Interviewer: How does a nanobody grip a mostly helical surface where oily side chains lie among polar and charged ones?

Designer: It has to cover the oily ones without crowding them or stranding their neighbours away from water. That is the problem at this site on an isochorismatase from Hyphomicrobiales. Everything I say about structures and binding comes from computation, not measurement.

Interviewer: The target sequence is: MNTQPCPSATAPVSKEALRAQVRRFLDDDPADDDNLMDFGLNSIAAMQLVAEWKAARLDVNFVEFARCPTLDALWDLLKRKSMGDA

The starting nanobody is: EVQLVESGGGLVQPGGSLRLSCAASGGTSGGSAMGWFRQAPGKEREFVAAIDTNTGNTAYADSVKGRFTISADNSKNTAYLQMNSLKPEDTAVYYCAKERWFLEFDWGQGTLVTVSS

Predicted starting complex, target first:
Amino acid sequence: MNTQPCPSATAPVSKEALRAQVRRFLDDDPADDDNLMDFGLNSIAAMQLVAEWKAARLDVNFVEFARCPTLDALWDLLKRKSMGDA
Amino acid sequence: EVQLVESGGGLVQPGGSLRLSCAASGGTSGGSAMGWFRQAPGKEREFVAAIDTNTGNTAYADSVKGRFTISADNSKNTAYLQMNSLKPEDTAVYYCAKERWFLEFDWGQGTLVTVSS
Repeated sequence: MNTQPCPSATAPVSKEALRAQVRRFLDDDPADDDNLMDFGLNSIAAMQLVAEWKAARLDVNFVEFARCPTLDALWDLLKRKSMGDA
Repeated sequence: EVQLVESGGGLVQPGGSLRLSCAASGGTSGGSAMGWFRQAPGKEREFVAAIDTNTGNTAYADSVKGRFTISADNSKNTAYLQMNSLKPEDTAVYYCAKERWFLEFDWGQGTLVTVSS
């Protein structure tokens, strides 16, 4: 297994890094605009992702996550948080 | 309608341990996650730990990882939060949460945990 371990307090630096973080919890590979819940993302996985991002100082809340759980939307959200646009 | 009964809060010295319990009864929710959030005075409610009662998968806030352990007993519809190595910054009202559907929860009444000398 050459998969990266769960990123410890590291913000994803690219959309591909975000995809890898999320893929750990999915049954299949989604398109960037697919609803992640249809691919197996559940509340526990979302909580774990939010906890990892908060440890990396990306303050995402569950309401923001739940509004549209797609790779595109999450990447846009994380970019805004990393730029301090909160 | 889901009813959540929390217990186990109290006053403890730094380095001590407490075990919180949350028994769920009544109504049906669409989700299988149970967990704990906490709210310190003047702060927003924050996620602590959760478990998927069907799969056993867990999630933890970074600030409690390695010190707190969440578990569930499905025969009793009860979740437990074992809190070890408690610190003054763990002082808060701890709320049990039961998933209603994706990232939405029903809440217990809260139990106060105070960690001080």

Where do they meet?

Designer: Numbering sequentially along each chain, the binder's CDR3 loop puts Phe102 and Leu103 against a patch that includes target Ala46, Phe65 and Ala66, while binder Glu99 hydrogen-bonds to target Ser43. CDR1, CDR2 and the framework meet target Ile44, Met47, Gln48 and Phe62. Each step mutates the template, meaning the best binder so far, and is compared with it.

Interviewer: Tell me plainly whether tryptophan 101 to alanine helps or harms predicted binding.

Designer: It helps, and Ala101 enters the template. This CDR3 position only grazes target Ser43 with either side chain, so the big ring seems to offer little. Binder Phe102 even loses touch with target Pro69, and the contacts don't explain the gain.

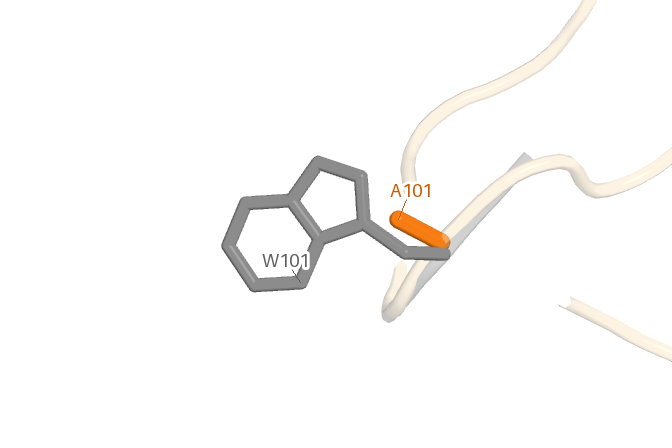
Tryptophan 101 to alanine, with no target residue near enough to draw; close-ups show the old side chain in gray, the new in orange and target residues in blue. Dashes in these pictures mark polar contacts in a single prediction; the text follows the consensus of the predictions, so the two can differ.

Interviewer: Do glutamate 99 to aspartate and phenylalanine 105 to leucine, both in CDR3, reduce the predicted affinity?

Designer: Yes, they reduce it, so the template stays. The shorter Asp99 keeps the hydrogen bond to target Ser43, and Leu105 still meets target Met47 while adding Phe62. But binder Ala50 and Ala59 come off that methionine, and binder Phe47 leaves target Phe62. The cost may lie in that looser packing, though I can't assign it to either mutation.

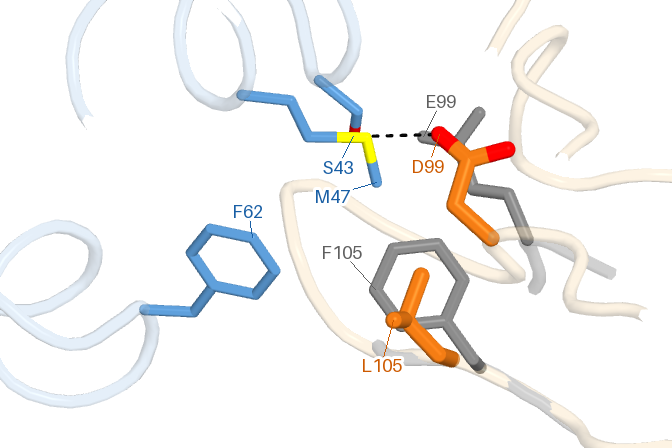
Glutamate 99 to aspartate and phenylalanine 105 to leucine, with target Ser43, Met47 and Phe62.

Interviewer: Can you tell me whether serine 32 to asparagine damages the modelled interface?

Designer: No, binding likely holds, and the template keeps its serine. Neither side chain at this CDR1 position makes lasting contact with the target, so one small polar group presumably serves as well as another.

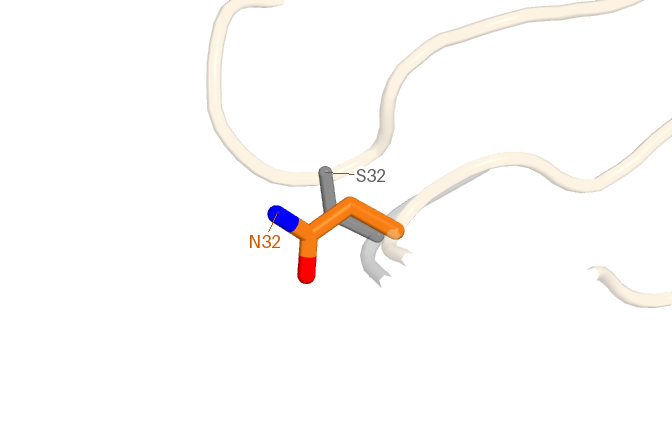
Serine 32 to asparagine, with no target residue near enough to draw.

Interviewer: Do alanine 59 to arginine and glutamate 99 to glutamine help or harm?

Designer: They harm predicted binding badly and are dropped. In the template, Ala59 of CDR2 rests against target Met47 and Gln48, and Glu99 bonds to target Ser43. The variant has no reliable placement, so I can't describe new contacts. Arginine may be too long for that spot, or losing the glutamate's charge may matter.

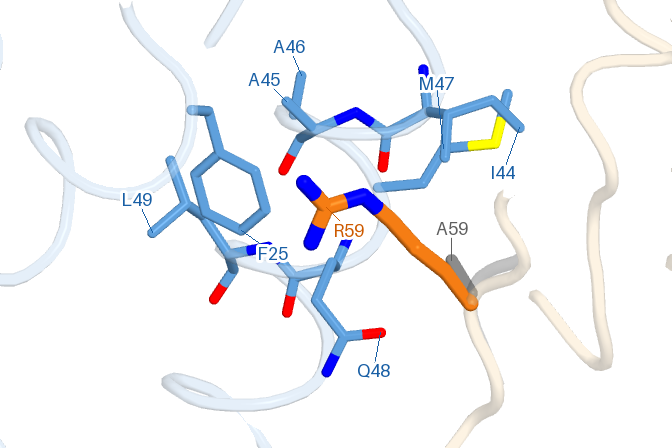
Alanine 59 to arginine, laid onto the earlier design's pose, with target residues including Ile44, Met47 and Gln48.

Interviewer: Does leucine 103 to threonine lower the expected affinity?

Designer: Yes, sharply, so the leucine stays. It lies against target Ser43, Ala46, Met47, Phe62, Phe65 and Ala66. Threonine keeps the backbone hydrogen bond to Ser43, which needs no particular side chain, but its packing shrinks to Phe65 and Ala66. I infer that a short, partly polar residue can't fill this oily hollow.

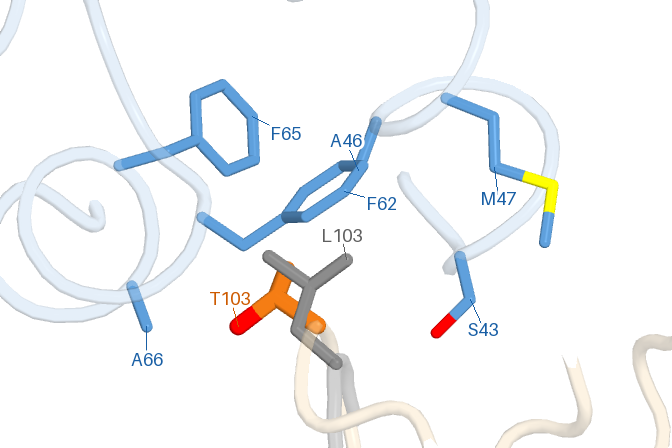
Leucine 103 to threonine, with target Ser43, Ala46, Met47, Phe62, Phe65 and Ala66.

Interviewer: Would isoleucine 51 to leucine, with phenylalanine 102 to isoleucine, damage the interface?

Designer: Yes, binding likely suffers, and neither is kept. Position 51 in CDR2 only brushes target Ile44, before and after. Phe102 spreads across target Met37, Asn42, Ser43, Ala46, Phe65 and Ala66, whereas isoleucine just skims Met37. The binder also shifts, taking its Phe37 and Phe47 off target Phe62. Losing the broad ring is the likelier cause, though the pairing leaves that unproven.

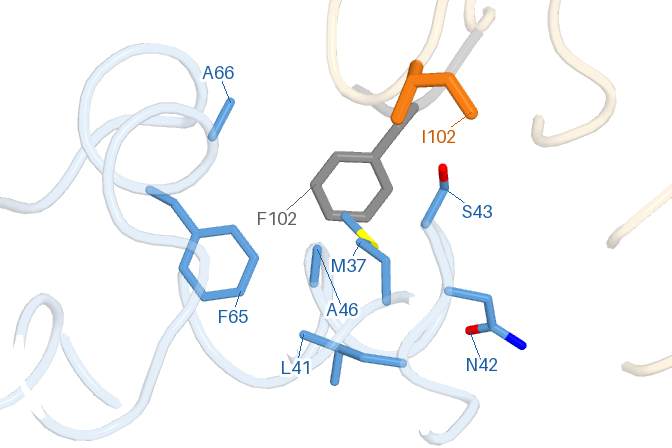
Phenylalanine 102 to isoleucine, with target residues including Met37, Ser43, Phe65 and Ala66.

Interviewer: Plainly, do alanine 50 to phenylalanine and alanine 59 to lysine help or harm?

Designer: They do severe harm in the prediction, and the template stands. Both CDR2 alanines sit against target Met47, and with the larger residues no trustworthy complex emerges. Where a methyl group already reaches the target, a ring or a long charged chain may simply not fit.

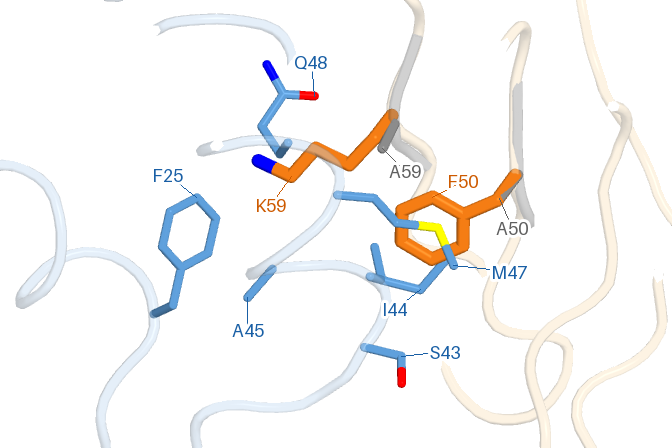
Alanine 50 to phenylalanine and alanine 59 to lysine, laid onto the earlier design's pose, with target residues including Ile44, Met47 and Gln48.

Interviewer: Does alanine 59 to glycine reduce the computed affinity?

Designer: No, it leaves it about as is, and the template doesn't change. Glycine gives up the packing on target Met47 and Gln48 and only grazes Ile44 and Gln48. Some other packing goes too, but binder Phe37 reaches target Met47, and binder Glu44 forms a salt bridge with target Lys54, albeit near the like-charged target Asp59. Gains and losses seem to cancel.

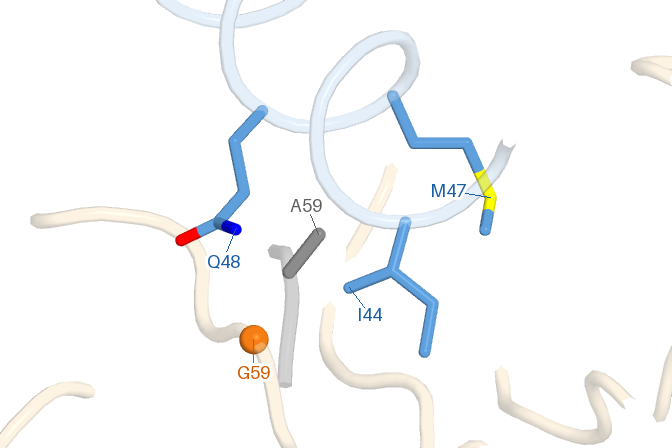
Alanine 59 to glycine, with target Ile44, Met47 and Gln48.

Interviewer: Can you say whether threonine 58 to tyrosine and alanine 59 to histidine damage the interface?

Designer: Yes, binding likely suffers greatly, so both are discarded. Thr58 brushes target Ile44 and Gln48, while tyrosine holds no contact. His59 trades target Met47 for Ile44 and hydrogen-bonds to target Gln48. Meanwhile binder Phe47 leaves target Phe62, and binder Asp62 leaves target Ala55. A new hydrogen bond guarantees nothing, perhaps because the added bulk disturbs the fit.

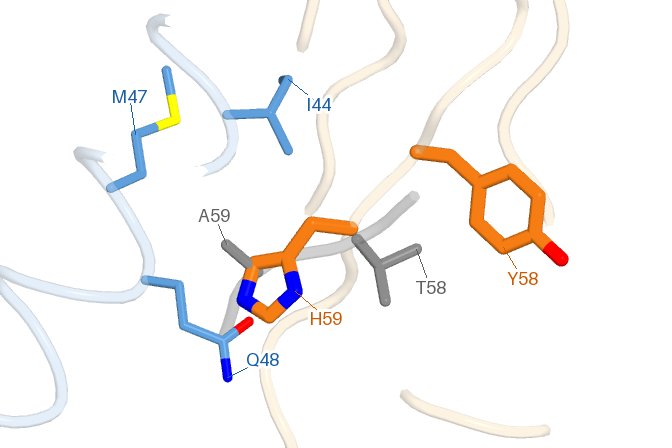
Threonine 58 to tyrosine and alanine 59 to histidine, with target Ile44, Met47 and Gln48.

Interviewer: Do glycine 31 to arginine and alanine 59 to glycine help or harm?

Designer: They help predicted binding, and both join the template. Position 31 in CDR1 goes from no stable contact to a light touch on target Ser43. Gly59 again loosens its packing, and the salt bridge from binder Glu44 to target Lys54 returns. Since Gly59 alone is neutral, the arginine seems to make the difference, at least in this pairing. Its faint contact hardly explains why.

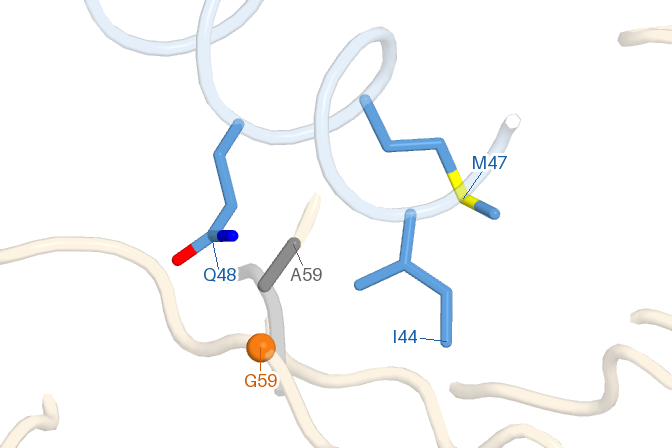
Alanine 59 to glycine, with target Ile44, Met47 and Gln48.

Interviewer: Do alanine 50 to tyrosine and threonine 58 to lysine reduce the expected affinity?

Designer: Yes, steeply, and neither is retained. In this template Ala50 nestles against target Ile44 and Met47, with Thr58 grazing that isoleucine. The variant finds no convincing position on the target. As before, a ring at 50 suggests crowding, but again it comes with a lysine that could be responsible.

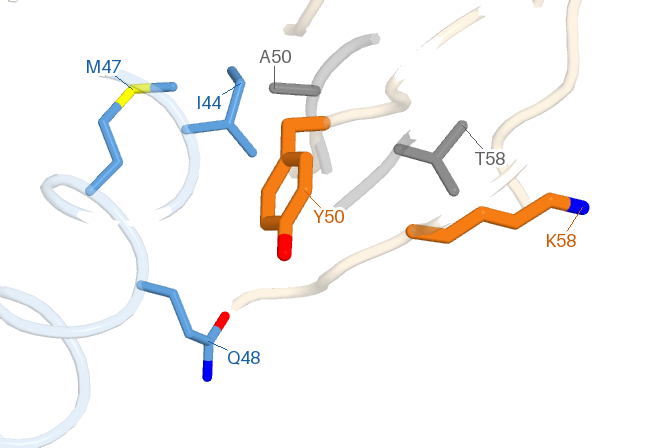
Alanine 50 to tyrosine and threonine 58 to lysine, with target Ile44, Met47 and Gln48.

Interviewer: Would aspartate 52 to asparagine damage the interface?

Designer: Yes, binding likely suffers heavily, so the template keeps aspartate. The mutation removes a charge from CDR2 while preserving size, and both residues only skim target Ile44. The contacts don't account for the drop.

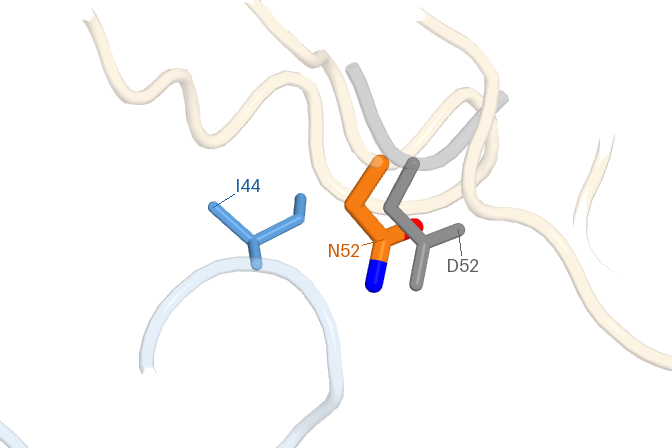
Aspartate 52 to asparagine, with target Ile44.

Interviewer: Tell me whether glycine 30 to serine helps or harms.

Designer: Neither, really, as predicted, so the glycine stays. This CDR1 position has no persistent contact with the target either way, and the added hydroxyl probably just meets water.

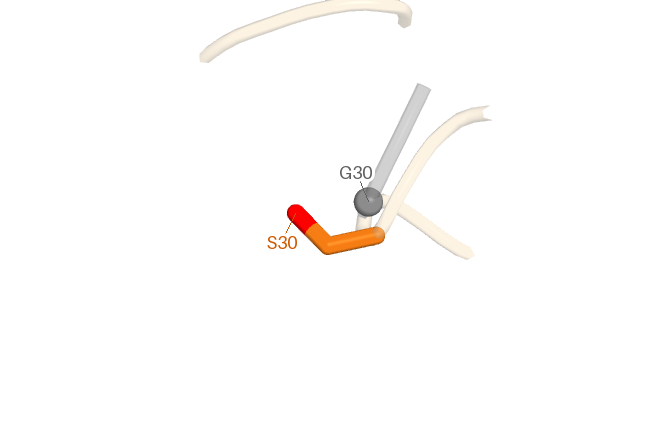
Glycine 30 to serine, with no target residue near enough to draw.

Interviewer: Do asparagine 57 to phenylalanine and phenylalanine 105 to tryptophan lower the modelled affinity?

Designer: Yes, they lower it, and the template is unchanged. Position 57 in CDR2 goes from brushing target Ile44 to lying against target Phe25, Ile44 and Ala45. Trp105 keeps target Phe62 but swaps Met47 for Ser43. Binder Ala50 also loses that methionine, and binder Phe47 loses target Gln48 and Ala51. Whichever mutation is responsible, the new contacts apparently don't repay the lost ones.

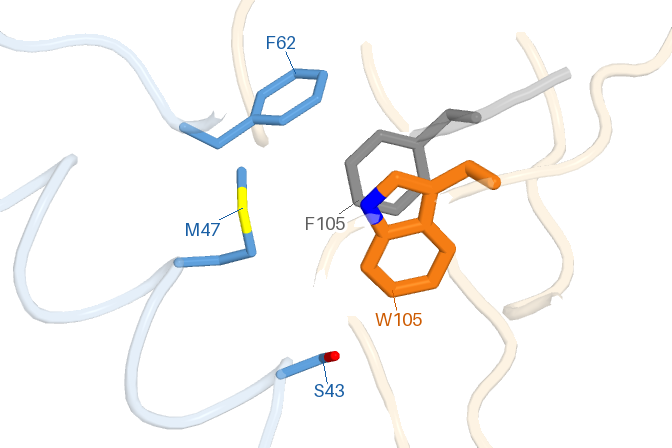
Phenylalanine 105 to tryptophan, with target Ser43, Met47 and Phe62.

Interviewer: Can you tell me whether arginine 31 to tyrosine and phenylalanine 102 to valine damage the interface?

Designer: Yes, binding likely suffers severely, and both are set aside. Arg31 only grazes target Ser43, but Phe102 covers target Met37, Ser43, Phe65 and Ala66. No dependable pose remains to inspect. Valine is probably too small for that surface, though losing the arginine may contribute.

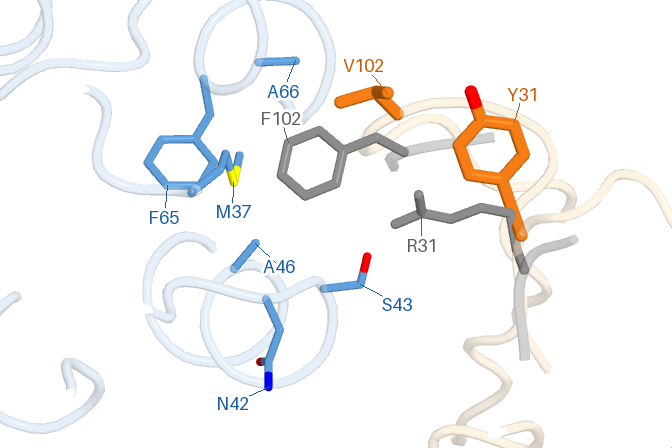
Arginine 31 to tyrosine and phenylalanine 102 to valine, with target residues including Met37, Ser43, Phe65 and Ala66.

Interviewer: Do alanine 33 to valine and aspartate 52 to asparagine help or harm?

Designer: They help predicted binding, and both enter the template. Ala33 in CDR1 merely brushes target Ser43, whereas valine settles against target Ile44, one branched hydrocarbon on another. Asn52 still only skims that isoleucine. Because Asn52 alone does so poorly on the same template, the valine appears to turn the result around. Whether it would do as well beside aspartate is untested.

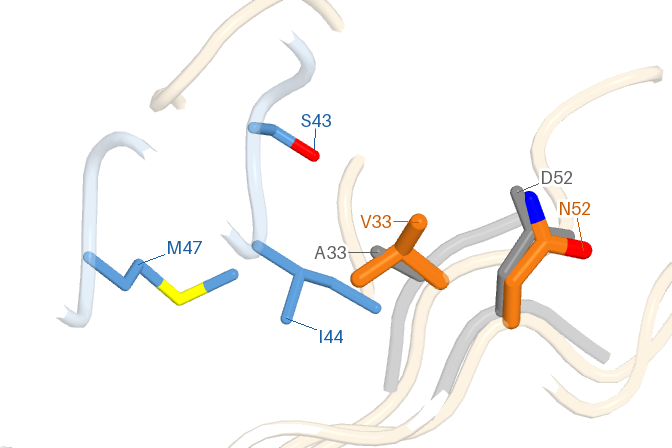
Alanine 33 to valine and aspartate 52 to asparagine, with target Ser43, Ile44 and Met47.

Interviewer: Which design is best overall?

Designer: That one, with Arg31, Val33, Asn52, Gly59 and Ala101. Its interface is confidently modelled, and it is predicted to bind far better than the start.

Its sequence is: EVQLVESGGGLVQPGGSLRLSCAASGGTSGRSVMGWFRQAPGKEREFVAAINTNTGNTGYADSVKGRFTISADNSKNTAYLQMNSLKPEDTAVYYCAKERAFLEFDWGQGTLVTVSS

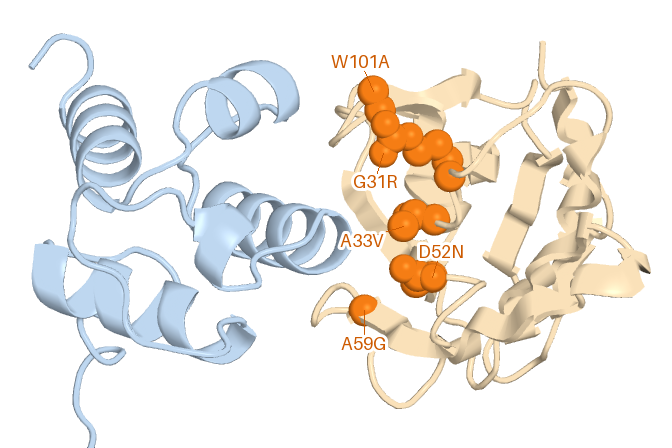
The whole final complex, with the target pale blue, the binder pale orange and side chains that differ from the start as orange spheres.

Interviewer: So what does this target want from a binder?

Designer: The predictions favor large hydrophobic side chains in CDR3: Phe102 over target Met37 and Ala66, Leu103 against target Ala46, Phe62 and Phe65, and Phe105 on target Met47 and Phe62. Binder Phe37 and Phe47 add framework cover for that methionine, and a modest branched residue at binder 33 suits target Ile44. Around this core, binder Glu99 hydrogen-bonds to target Ser43 and binder Glu44 pairs with target Lys54. The predictions also favor alanine over tryptophan at binder 101 and, alongside Gly59, arginine at 31.

They argue against shrinking binder 103, or using Asn52 without Val33. Less firmly, since the evidence comes from paired mutations, they argue against shrinking 102, replacing Phe105, or putting bulk at 50, 58 or 59, where CDR2 seems to need small side chains to sit close to the target.